The starting design is a nanobody directed at a tail terminator protein from Caudoviricetes, the tailed phages.

Target sequence: MSDPYAELVSYLHEAGQVVYTELPHDAPLHRLPCIDLQPAGPDVRLGGLNALGGDLVSIDVDLYVPVAYWQAGKAAEHARALRHHLSRFRIQSMCVVDVTRPKKLPDRNEHIRRLGMTATLAVMA

Starting nanobody: QVQLQESGGGLVQPGGSLRLSCAASGSSISIYNMGWYRQPPGKQREWVATIYDDGTTYYADSVKGRFAISRDNAKNTVYLQMNDLKPEDTAVYYCNAKYLLSVSWGQGTQVTVSS

Structure prediction before any mutation:
Amino acid sequence: MSDPYAELVSYLHEAGQVVYTELPHDAPLHRLPCIDLQPAGPDVRLGGLNALGGDLVSIDVDLYVPVAYWQAGKAAEHARALRHHLSRFRIQSMCVVDVTRPKKLPDRNEHIRRLGMTATLAVMA
Amino acid sequence: QVQLQESGGGLVQPGGSLRLSCAASGSSISIYNMGWYRQPPGKQREWVATIYDDGTTYYADSVKGRFAISRDNAKNTVYLQMNDLKPEDTAVYYCNAKYLLSVSWGQGTQVTVSS
């Protein structure tokens, strides 16, 4: 059974992105921009709504950037490009079916800004 | 898409210096974060230094104080000044350019530090 996190990490790595699956507290500044992937609530079974025989798995995709990158408008552009790229993810066992509009997340420190989006994957049983 | 070509590698004695160049074509590097990486013989490629589009620099601990990355946007070129070279610095050195989801790599230049 394919792990949607591992597959998404691989897909993003192929696009040259720095990806974490653990919450970075003090993400090293030289690794920015980077992406953090986190679970976005429980998986939803498809059987009742679409009878597709699988799950909807939602993953929070958070883009971390330096303040200068944000102030230059590059964060919004990067998040838009990332959203588009995620929307094209498809392999034999799963595909992205939705990606929410990027939104600003609360600041954790004065050096880093964050944009978040949620990717929903249809994962076959 | 930006194309990158490294140059300036060679054979040098321990304690010596080299300056690597990464010439870009096809696009201005002014918008790119630029980096130097190296691949020692029989080992995985490792990060050496980064220079952001705003000029901010970062270095791997193993080269801090000995290497200096710089950019000349007018010449569309990134440099790596390597001082006090050691045998463990022997590697193929690669530059890269990153902008959003776009990543370009050069072909590499060999640096050999040996007596």

Residues are numbered sequentially along each chain, not by an antibody scheme. All structures and outcomes here are computed rather than measured, and real binding may differ.

The nanobody's CDR2 sits against the target's Leu29 to Leu32 stretch. Its Tyr52 hydrogen-bonds to the backbone there, its Tyr58 rests on target Leu29 and His30, and framework Trp47 also meets that histidine. Binder Asp53 forms a salt bridge with target Lys74. In CDR3, Tyr99, Leu100 and Leu101 lie along the target helix spanning Lys74 to His85, while Val103 touches the neighbouring target loop at Gly16.

## Design 1: positions 58 and 100

Arginine in place of Tyr58, with valine in place of Leu100, is predicted to weaken binding greatly. No reliable pose emerges. The mutations remove a ring from target Leu29 and His30 and shorten the side chain against target Glu77 and His78, and either could be responsible.

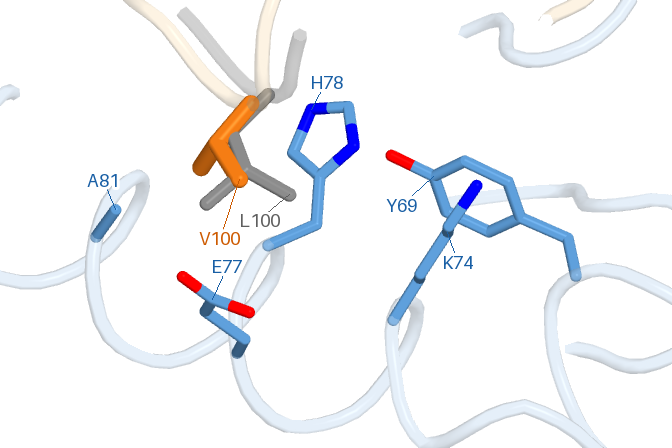
Valine in place of binder Leu100 near target Lys74, Glu77 and His78, with the old side chain gray, the new one orange and target residues blue. Only one of the repeated predictions is pictured each time, with dashes for its possible hydrogen bonds; some don't hold up in repeat predictions, and the text doesn't count them.

## Design 2: positions 52, 53 and 99

Phenylalanine in place of Tyr52, glycine in place of Asp53 and leucine in place of Tyr99 are expected to reduce affinity sharply. The model cannot place this binder with confidence. Together they remove the groups that bond to the target's Leu29 and Leu32 backbone, Lys74 and Glu77, which plausibly costs too much polar anchoring.

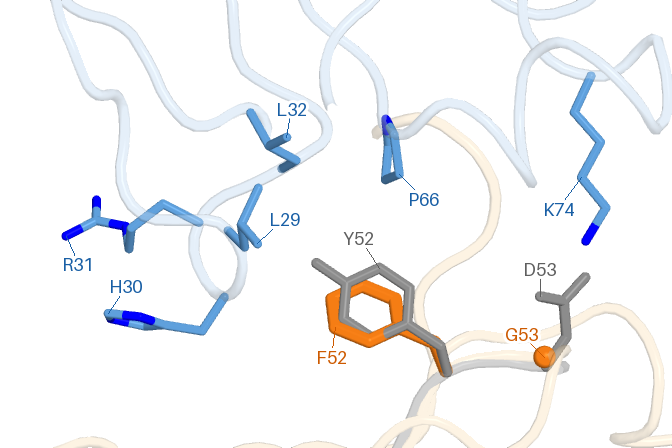
Phenylalanine and glycine in place of binder Tyr52 and Asp53, overlaid on the earlier pose near target Leu29, Leu32 and Lys74.

## Design 3: positions 52 and 101

With valine in place of Tyr52 and asparagine in place of Leu101, binding is predicted to weaken severely. The pose is uncertain. Valine lacks the tyrosine's reach and hydroxyl, and asparagine brings a polar group to the partly hydrophobic patch of target Gln17, Ala81, Leu82 and His85.

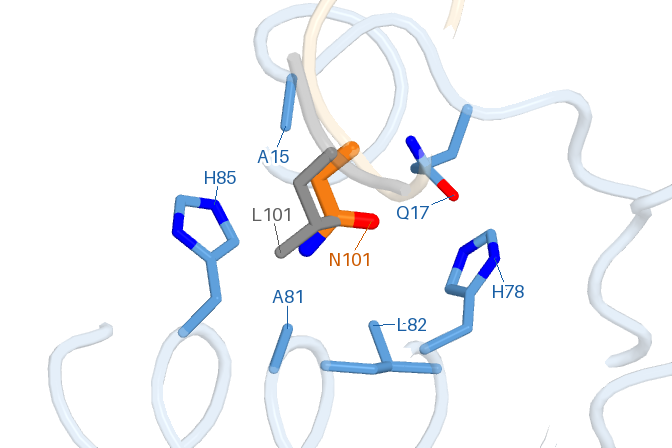
Asparagine in place of binder Leu101, overlaid on the earlier pose near target Gln17, Ala81, Leu82 and His85.

## Design 4: positions 52 and 101

Valine in place of Tyr52, now with tryptophan in place of Leu101, is also expected to reduce affinity greatly. Again there is no dependable pose. Tryptophan may be too bulky for the leucine's site, but the valine shared with the previous design could explain both results.

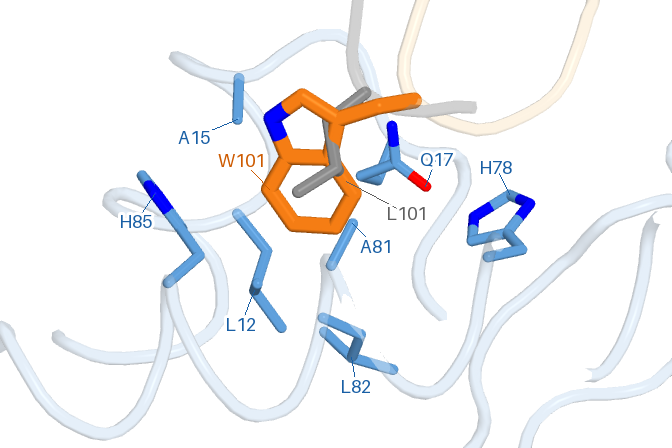
Tryptophan in place of binder Leu101, near target Gln17, Ala81, Leu82 and His85.

## Design 5: positions 33 and 100

Tryptophan in place of Asn33 and phenylalanine in place of Leu100 are predicted to weaken binding drastically. The binder finds no convincing position. Its Asn33 only grazes target Pro33 and its Leu100 lies against the target helix, so two large, rigid rings may overfill this region.

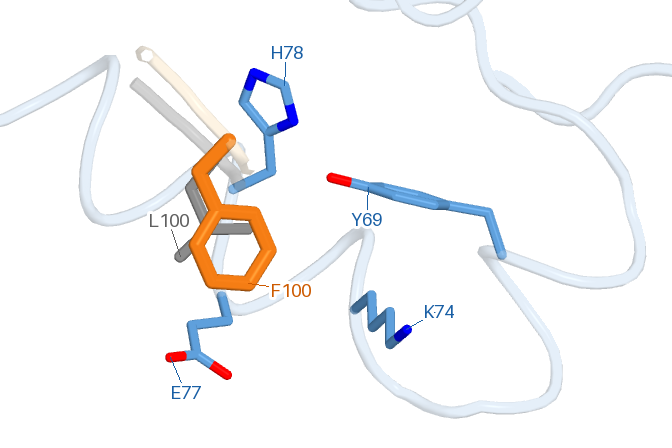
Phenylalanine in place of binder Leu100, near target Tyr69, Lys74, Glu77 and His78.

## Design 6: positions 33, 98 and 100

Phenylalanine in place of Asn33, arginine in place of Lys98 and methionine in place of Leu100 are expected to enhance affinity. The new ring settles against target Pro33 and Tyr69. Where the lysine merely brushed target Gly16, the arginine hydrogen-bonds to the backbone of target Pro33. The flexible methionine keeps the backbone bond to target Gln17 and extends the contact with target Glu77 and His78 to Tyr69 and Lys74.

These gains appear to outweigh the loss of hydrogen bonds from binder Ile31 to target Lys74 and from binder Tyr99 to target Glu77. No mutation can be credited alone, and all three carry forward in the new running best.

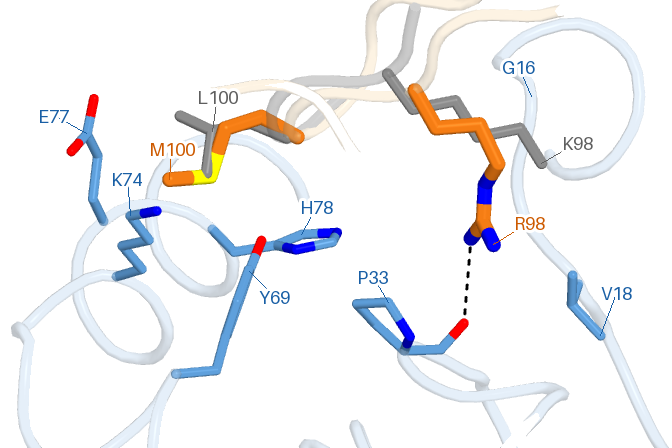
Methionine and arginine in place of binder Leu100 and Lys98, near target Pro33, Tyr69, Lys74, Glu77 and His78.

## Design 7: position 99

Proline in place of Tyr99 is predicted to weaken binding greatly relative to the running best. The complex no longer models reliably. Since the tyrosine now only skims target Glu77, lost contact explains little, and proline's constrained backbone may instead distort CDR3.

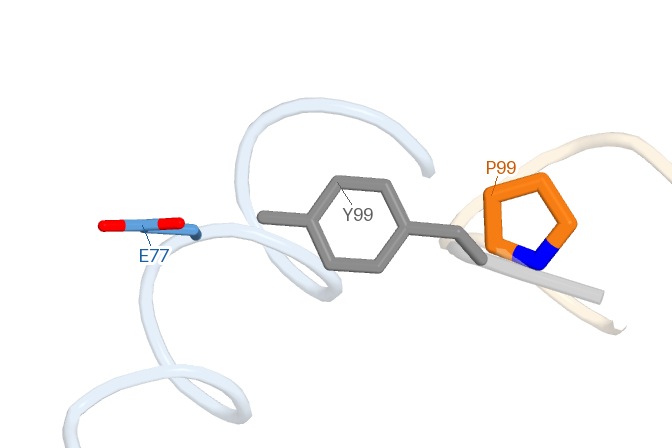
Proline in place of binder Tyr99, beside target Glu77.

## Design 8: positions 53, 99 and 103

Tyrosine in place of Asp53, methionine in place of Tyr99 and isoleucine in place of Val103 are expected to reduce affinity substantially. The new tyrosine lies against target Ala68 and Tyr69 and bonds to the Ala68 backbone, but the salt bridge to target Lys74 disappears. Binder Met100 also loses that lysine. Binder Met99 makes no lasting contact, while Ile103 still meets target Gly16. Letting go of the lysine is a plausible cause, though it is not isolated.

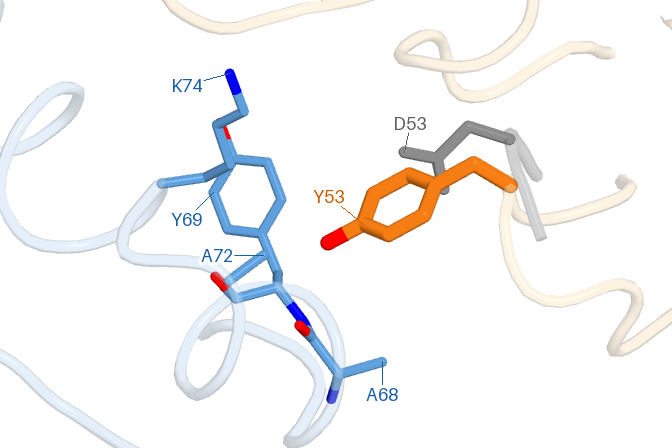
Tyrosine in place of binder Asp53, near target Ala68, Tyr69 and Lys74.

## Design 9: positions 58 and 98

Lysine in place of Tyr58, with tyrosine in place of Arg98, is predicted to weaken binding sharply. No trustworthy pose results. The pair removes both the ring against target Leu29 and His30 and the guanidinium group that bonds to the target's Pro33 backbone.

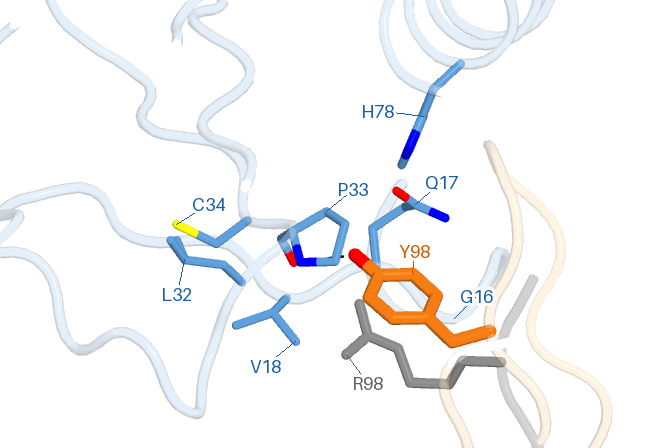
Tyrosine in place of binder Arg98, near target Val18, Leu32 and Pro33.

## Design 10: position 58

On its own, asparagine in place of Tyr58 is expected to reduce affinity greatly. The binder's placement becomes uncertain. This single mutation suggests that target Leu29 and His30 need a broad ring face, which a small amide cannot supply.

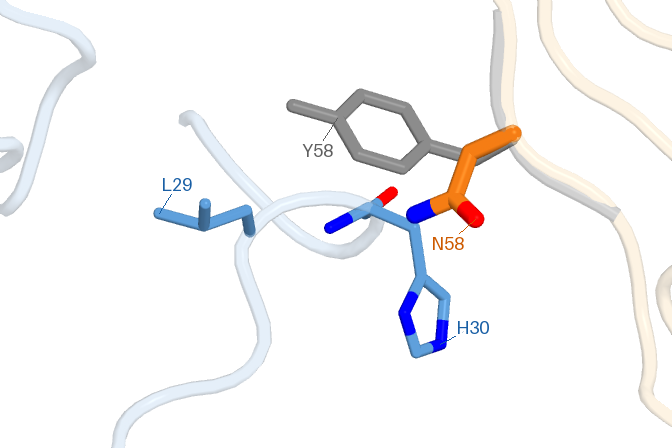
Asparagine in place of binder Tyr58, overlaid on the earlier pose beside target Leu29 and His30.

## Design 11: positions 58, 100 and 101

Leucine in place of Tyr58 and phenylalanine in place of both Met100 and Leu101 are predicted to weaken binding severely. The model settles on no clear arrangement. Leucine is hydrophobic but offers target His30 no flat face, and the two CDR3 rings may fit the target helix poorly. These effects cannot be separated.

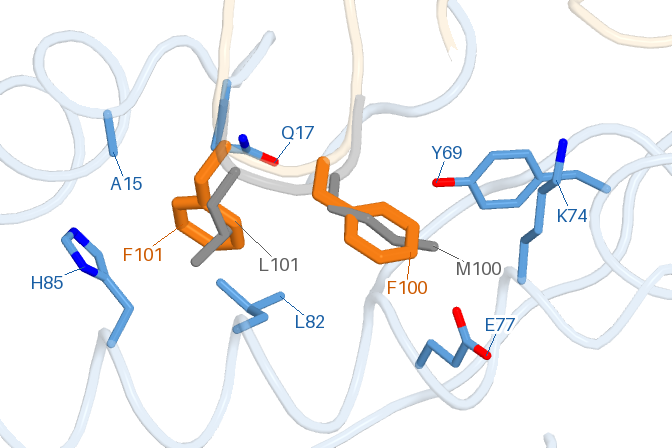
Phenylalanines in place of binder Met100 and Leu101, near target Gln17, Lys74, Glu77, Leu82 and His85.

## Design 12: position 54

Glutamate in place of Asp54 is predicted to strengthen binding. Both side chains are acidic and make only glancing contact with target Ala68, so the contacts do not explain the gain. The glutamate joins the running best.

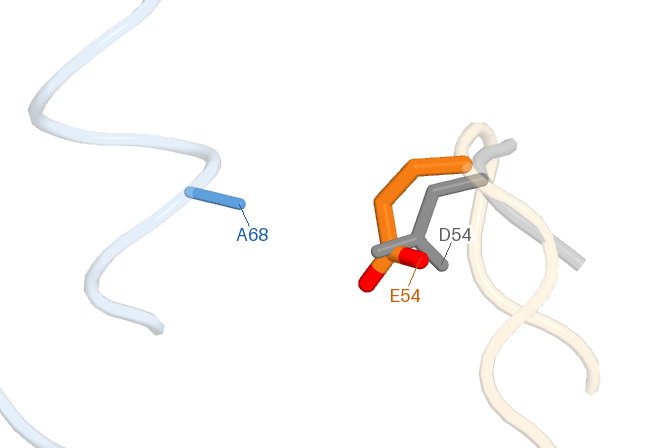
Glutamate in place of binder Asp54, beside target Ala68.

## Design 13: positions 31, 52 and 58

Tryptophan in place of Ile31, aspartate in place of Tyr52 and lysine in place of Tyr58 are expected to reduce affinity drastically. The pose cannot be established. The isoleucine hardly meets target Lys74, so the likelier cost is exchanging both CDR2 rings for charges. In the running best, binder Tyr52 bonds to the target's Leu29 backbone and leans on target Pro66.

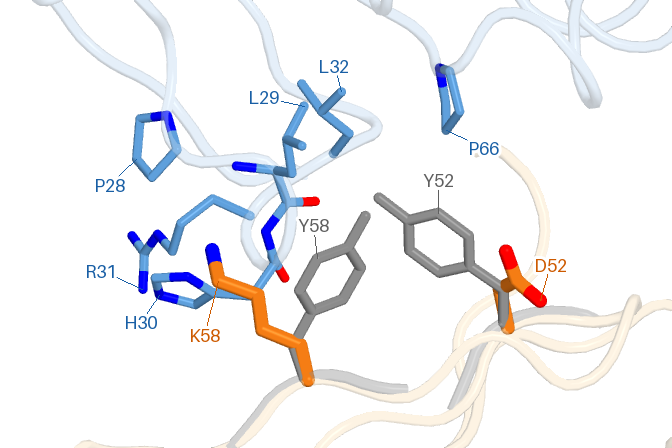
Lysine and aspartate in place of binder Tyr58 and Tyr52, overlaid on the earlier pose near target Leu29, His30 and Pro66.

## Design 14: positions 33 and 58

With histidine in place of Phe33 and tryptophan in place of Tyr58, binding is predicted to weaken greatly. Tryptophan keeps the contacts with target Leu29 and His30. The phenylalanine fills the space among target Leu32, Pro33, Pro66 and Tyr69, whereas the smaller, more polar histidine only brushes the first two. Binder Tyr52 regains its hold on target Leu32, but binder Arg98 loses its bond to target Pro33. The contacts point toward the histidine, without clearing the tryptophan.

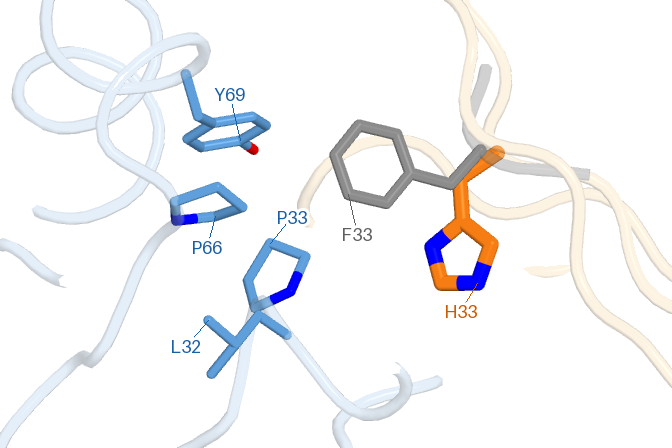
Histidine in place of binder Phe33, among target Leu32, Pro33, Pro66 and Tyr69.

## Design 15: positions 33, 100 and 101

Aspartate in place of Phe33 and phenylalanine in place of both Met100 and Leu101 are expected to reduce affinity sharply. The aspartate hydrogen-bonds to target Tyr69 but gives up the ring's hydrophobic contacts. Binder Phe100 loses target Tyr69, while binder Phe101 adds target Ala15 and binder Tyr52 re-engages target Leu32. These additions apparently cannot offset the losses.

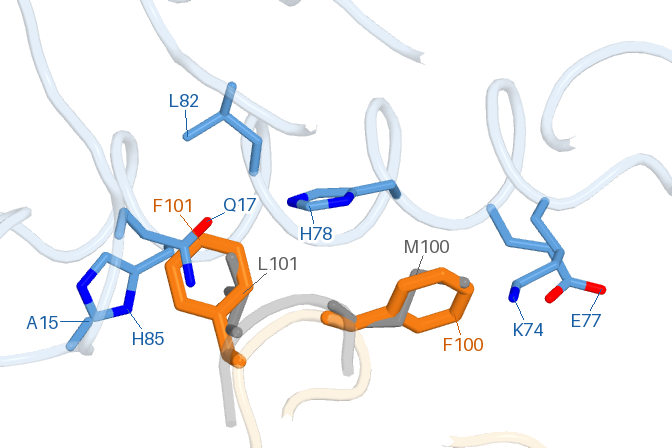
Phenylalanines in place of binder Met100 and Leu101, near target Ala15, Gln17, Glu77, His78 and Leu82.

## Design 16: position 103

Tyrosine in place of Val103 is predicted to weaken binding. The ring extends the valine's contact with target Gly16 to Glu14 and Ala15, so no lost contact accounts for the result. This edge of the site may suit a smaller side chain.

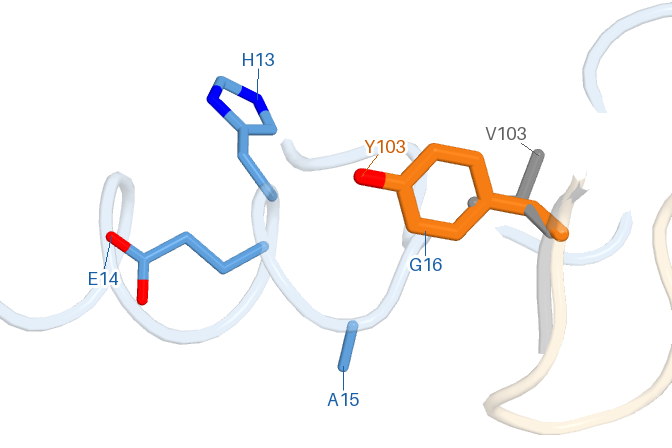
Tyrosine in place of binder Val103, beside target Glu14, Ala15 and Gly16.

## Design 17: positions 52, 101 and 103

Asparagine in place of Tyr52, aspartate in place of Leu101 and glutamine in place of Val103 are expected to reduce affinity greatly. The binder shifts to a different pose. Its Asn52 just grazes target Val18, its Asp101 retains only target Ala81, and its Gln103 has no stable partner. Losing nonpolar surface at both ends of the interface probably undermines the original fit.

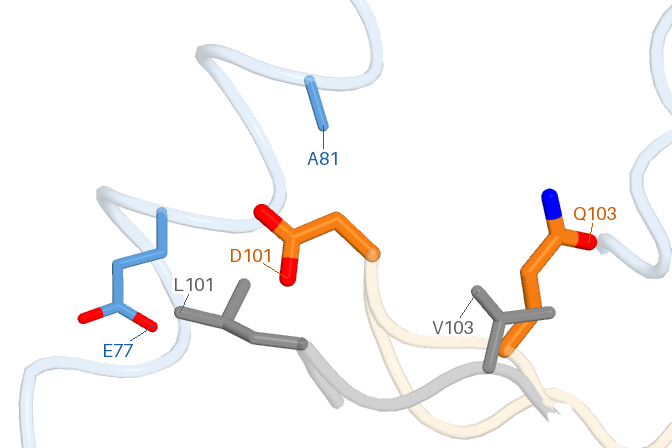
Aspartate and glutamine in place of binder Leu101 and Val103, near target Glu77 and Ala81, with the old binder overlaid on the new pose.

## Design 18: positions 58 and 103

Phenylalanine in place of Tyr58, with asparagine in place of Val103, is expected to enhance affinity. The ring stays against target Leu29 and His30, suggesting that the tyrosine hydroxyl is dispensable. The compact asparagine keeps contact with target Gly16 and adds a hydrogen bond to its backbone. Their separate shares are unknown, and both enter the running best.

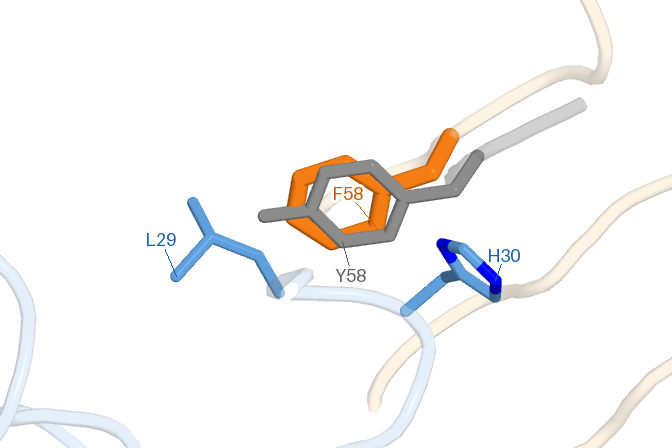
Phenylalanine in place of binder Tyr58, beside target Leu29 and His30.

## Design 19: positions 33 and 101

Aspartate in place of Phe33 and phenylalanine in place of Leu101 are predicted to weaken binding severely. The aspartate only skims target Leu32, Pro33 and Tyr69. Binder Phe101 adds target Ala15 and His78, binder Tyr52 bonds to the target's Leu32 backbone, and binder Tyr99 meets target Lys74. A charge at the hydrophobic site vacated by the ring seems the likelier cause, although neither mutation appears alone.

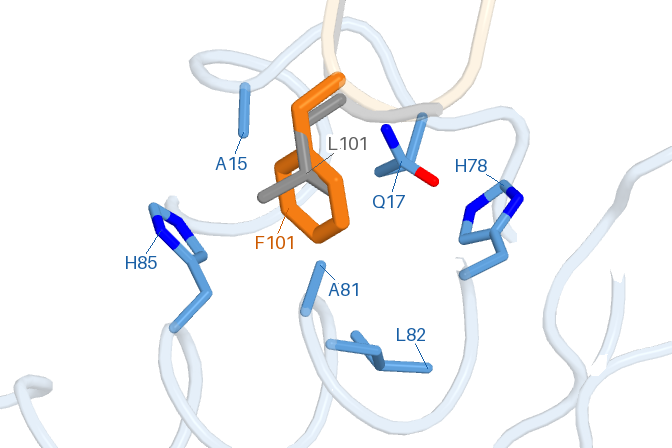
Phenylalanine in place of binder Leu101, near target Ala15, Gln17, His78, Ala81, Leu82 and His85.

## The overall best

Design 18 is the best overall. It has a confidently modelled interface and is expected to enhance affinity greatly over the start. It carries Phe33, Glu54, Phe58, Arg98, Met100 and Asn103.

Final nanobody: QVQLQESGGGLVQPGGSLRLSCAASGSSISIYFMGWYRQPPGKQREWVATIYDEGTTFYADSVKGRFAISRDNAKNTVYLQMNDLKPEDTAVYYCNARYMLSNSWGQGTQVTVSS

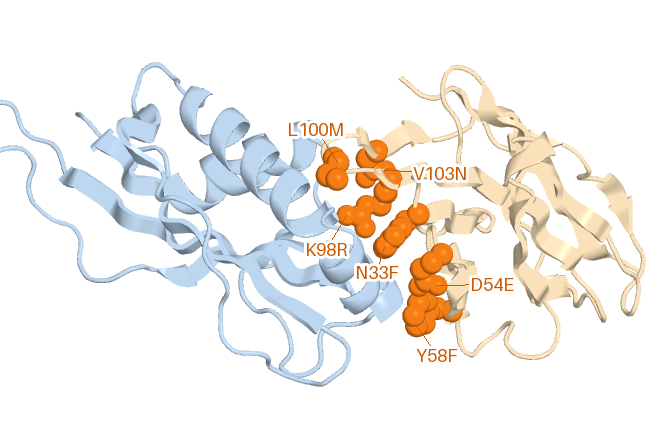
The final complex, with the target pale blue, the binder pale orange and side chains that differ from the start as orange spheres.

## What this target wants

The predictions favor a cluster of binder rings around the target's Leu29 to Pro33 stretch. Phe33 sits among target Leu32, Pro33, Pro66 and Tyr69. Phenylalanine or tyrosine at 58 covers target Leu29 and His30, with Trp47 alongside. Tyr52 supplies a ring against target Pro66 and a hydroxyl for the target's Leu29 backbone.

Along the target helix, they favor flexible methionine at binder position 100 and leucine at 101. The preferred polar anchors are binder Asp53 for target Lys74, binder Arg98 for the backbone of target Arg31 and Pro33, and binder Asn103 for the backbone of target Gly16. Glutamate is favored at 54 for reasons that remain unclear.

Single mutations argue against asparagine at binder position 58, proline at 99 and tyrosine at 103. With less certainty, since the evidence comes from combined mutations, the predictions also disfavor polar replacements for Phe33, any replacement for Tyr52 or Asp53, rings at 100, and polar or bulky residues at 101.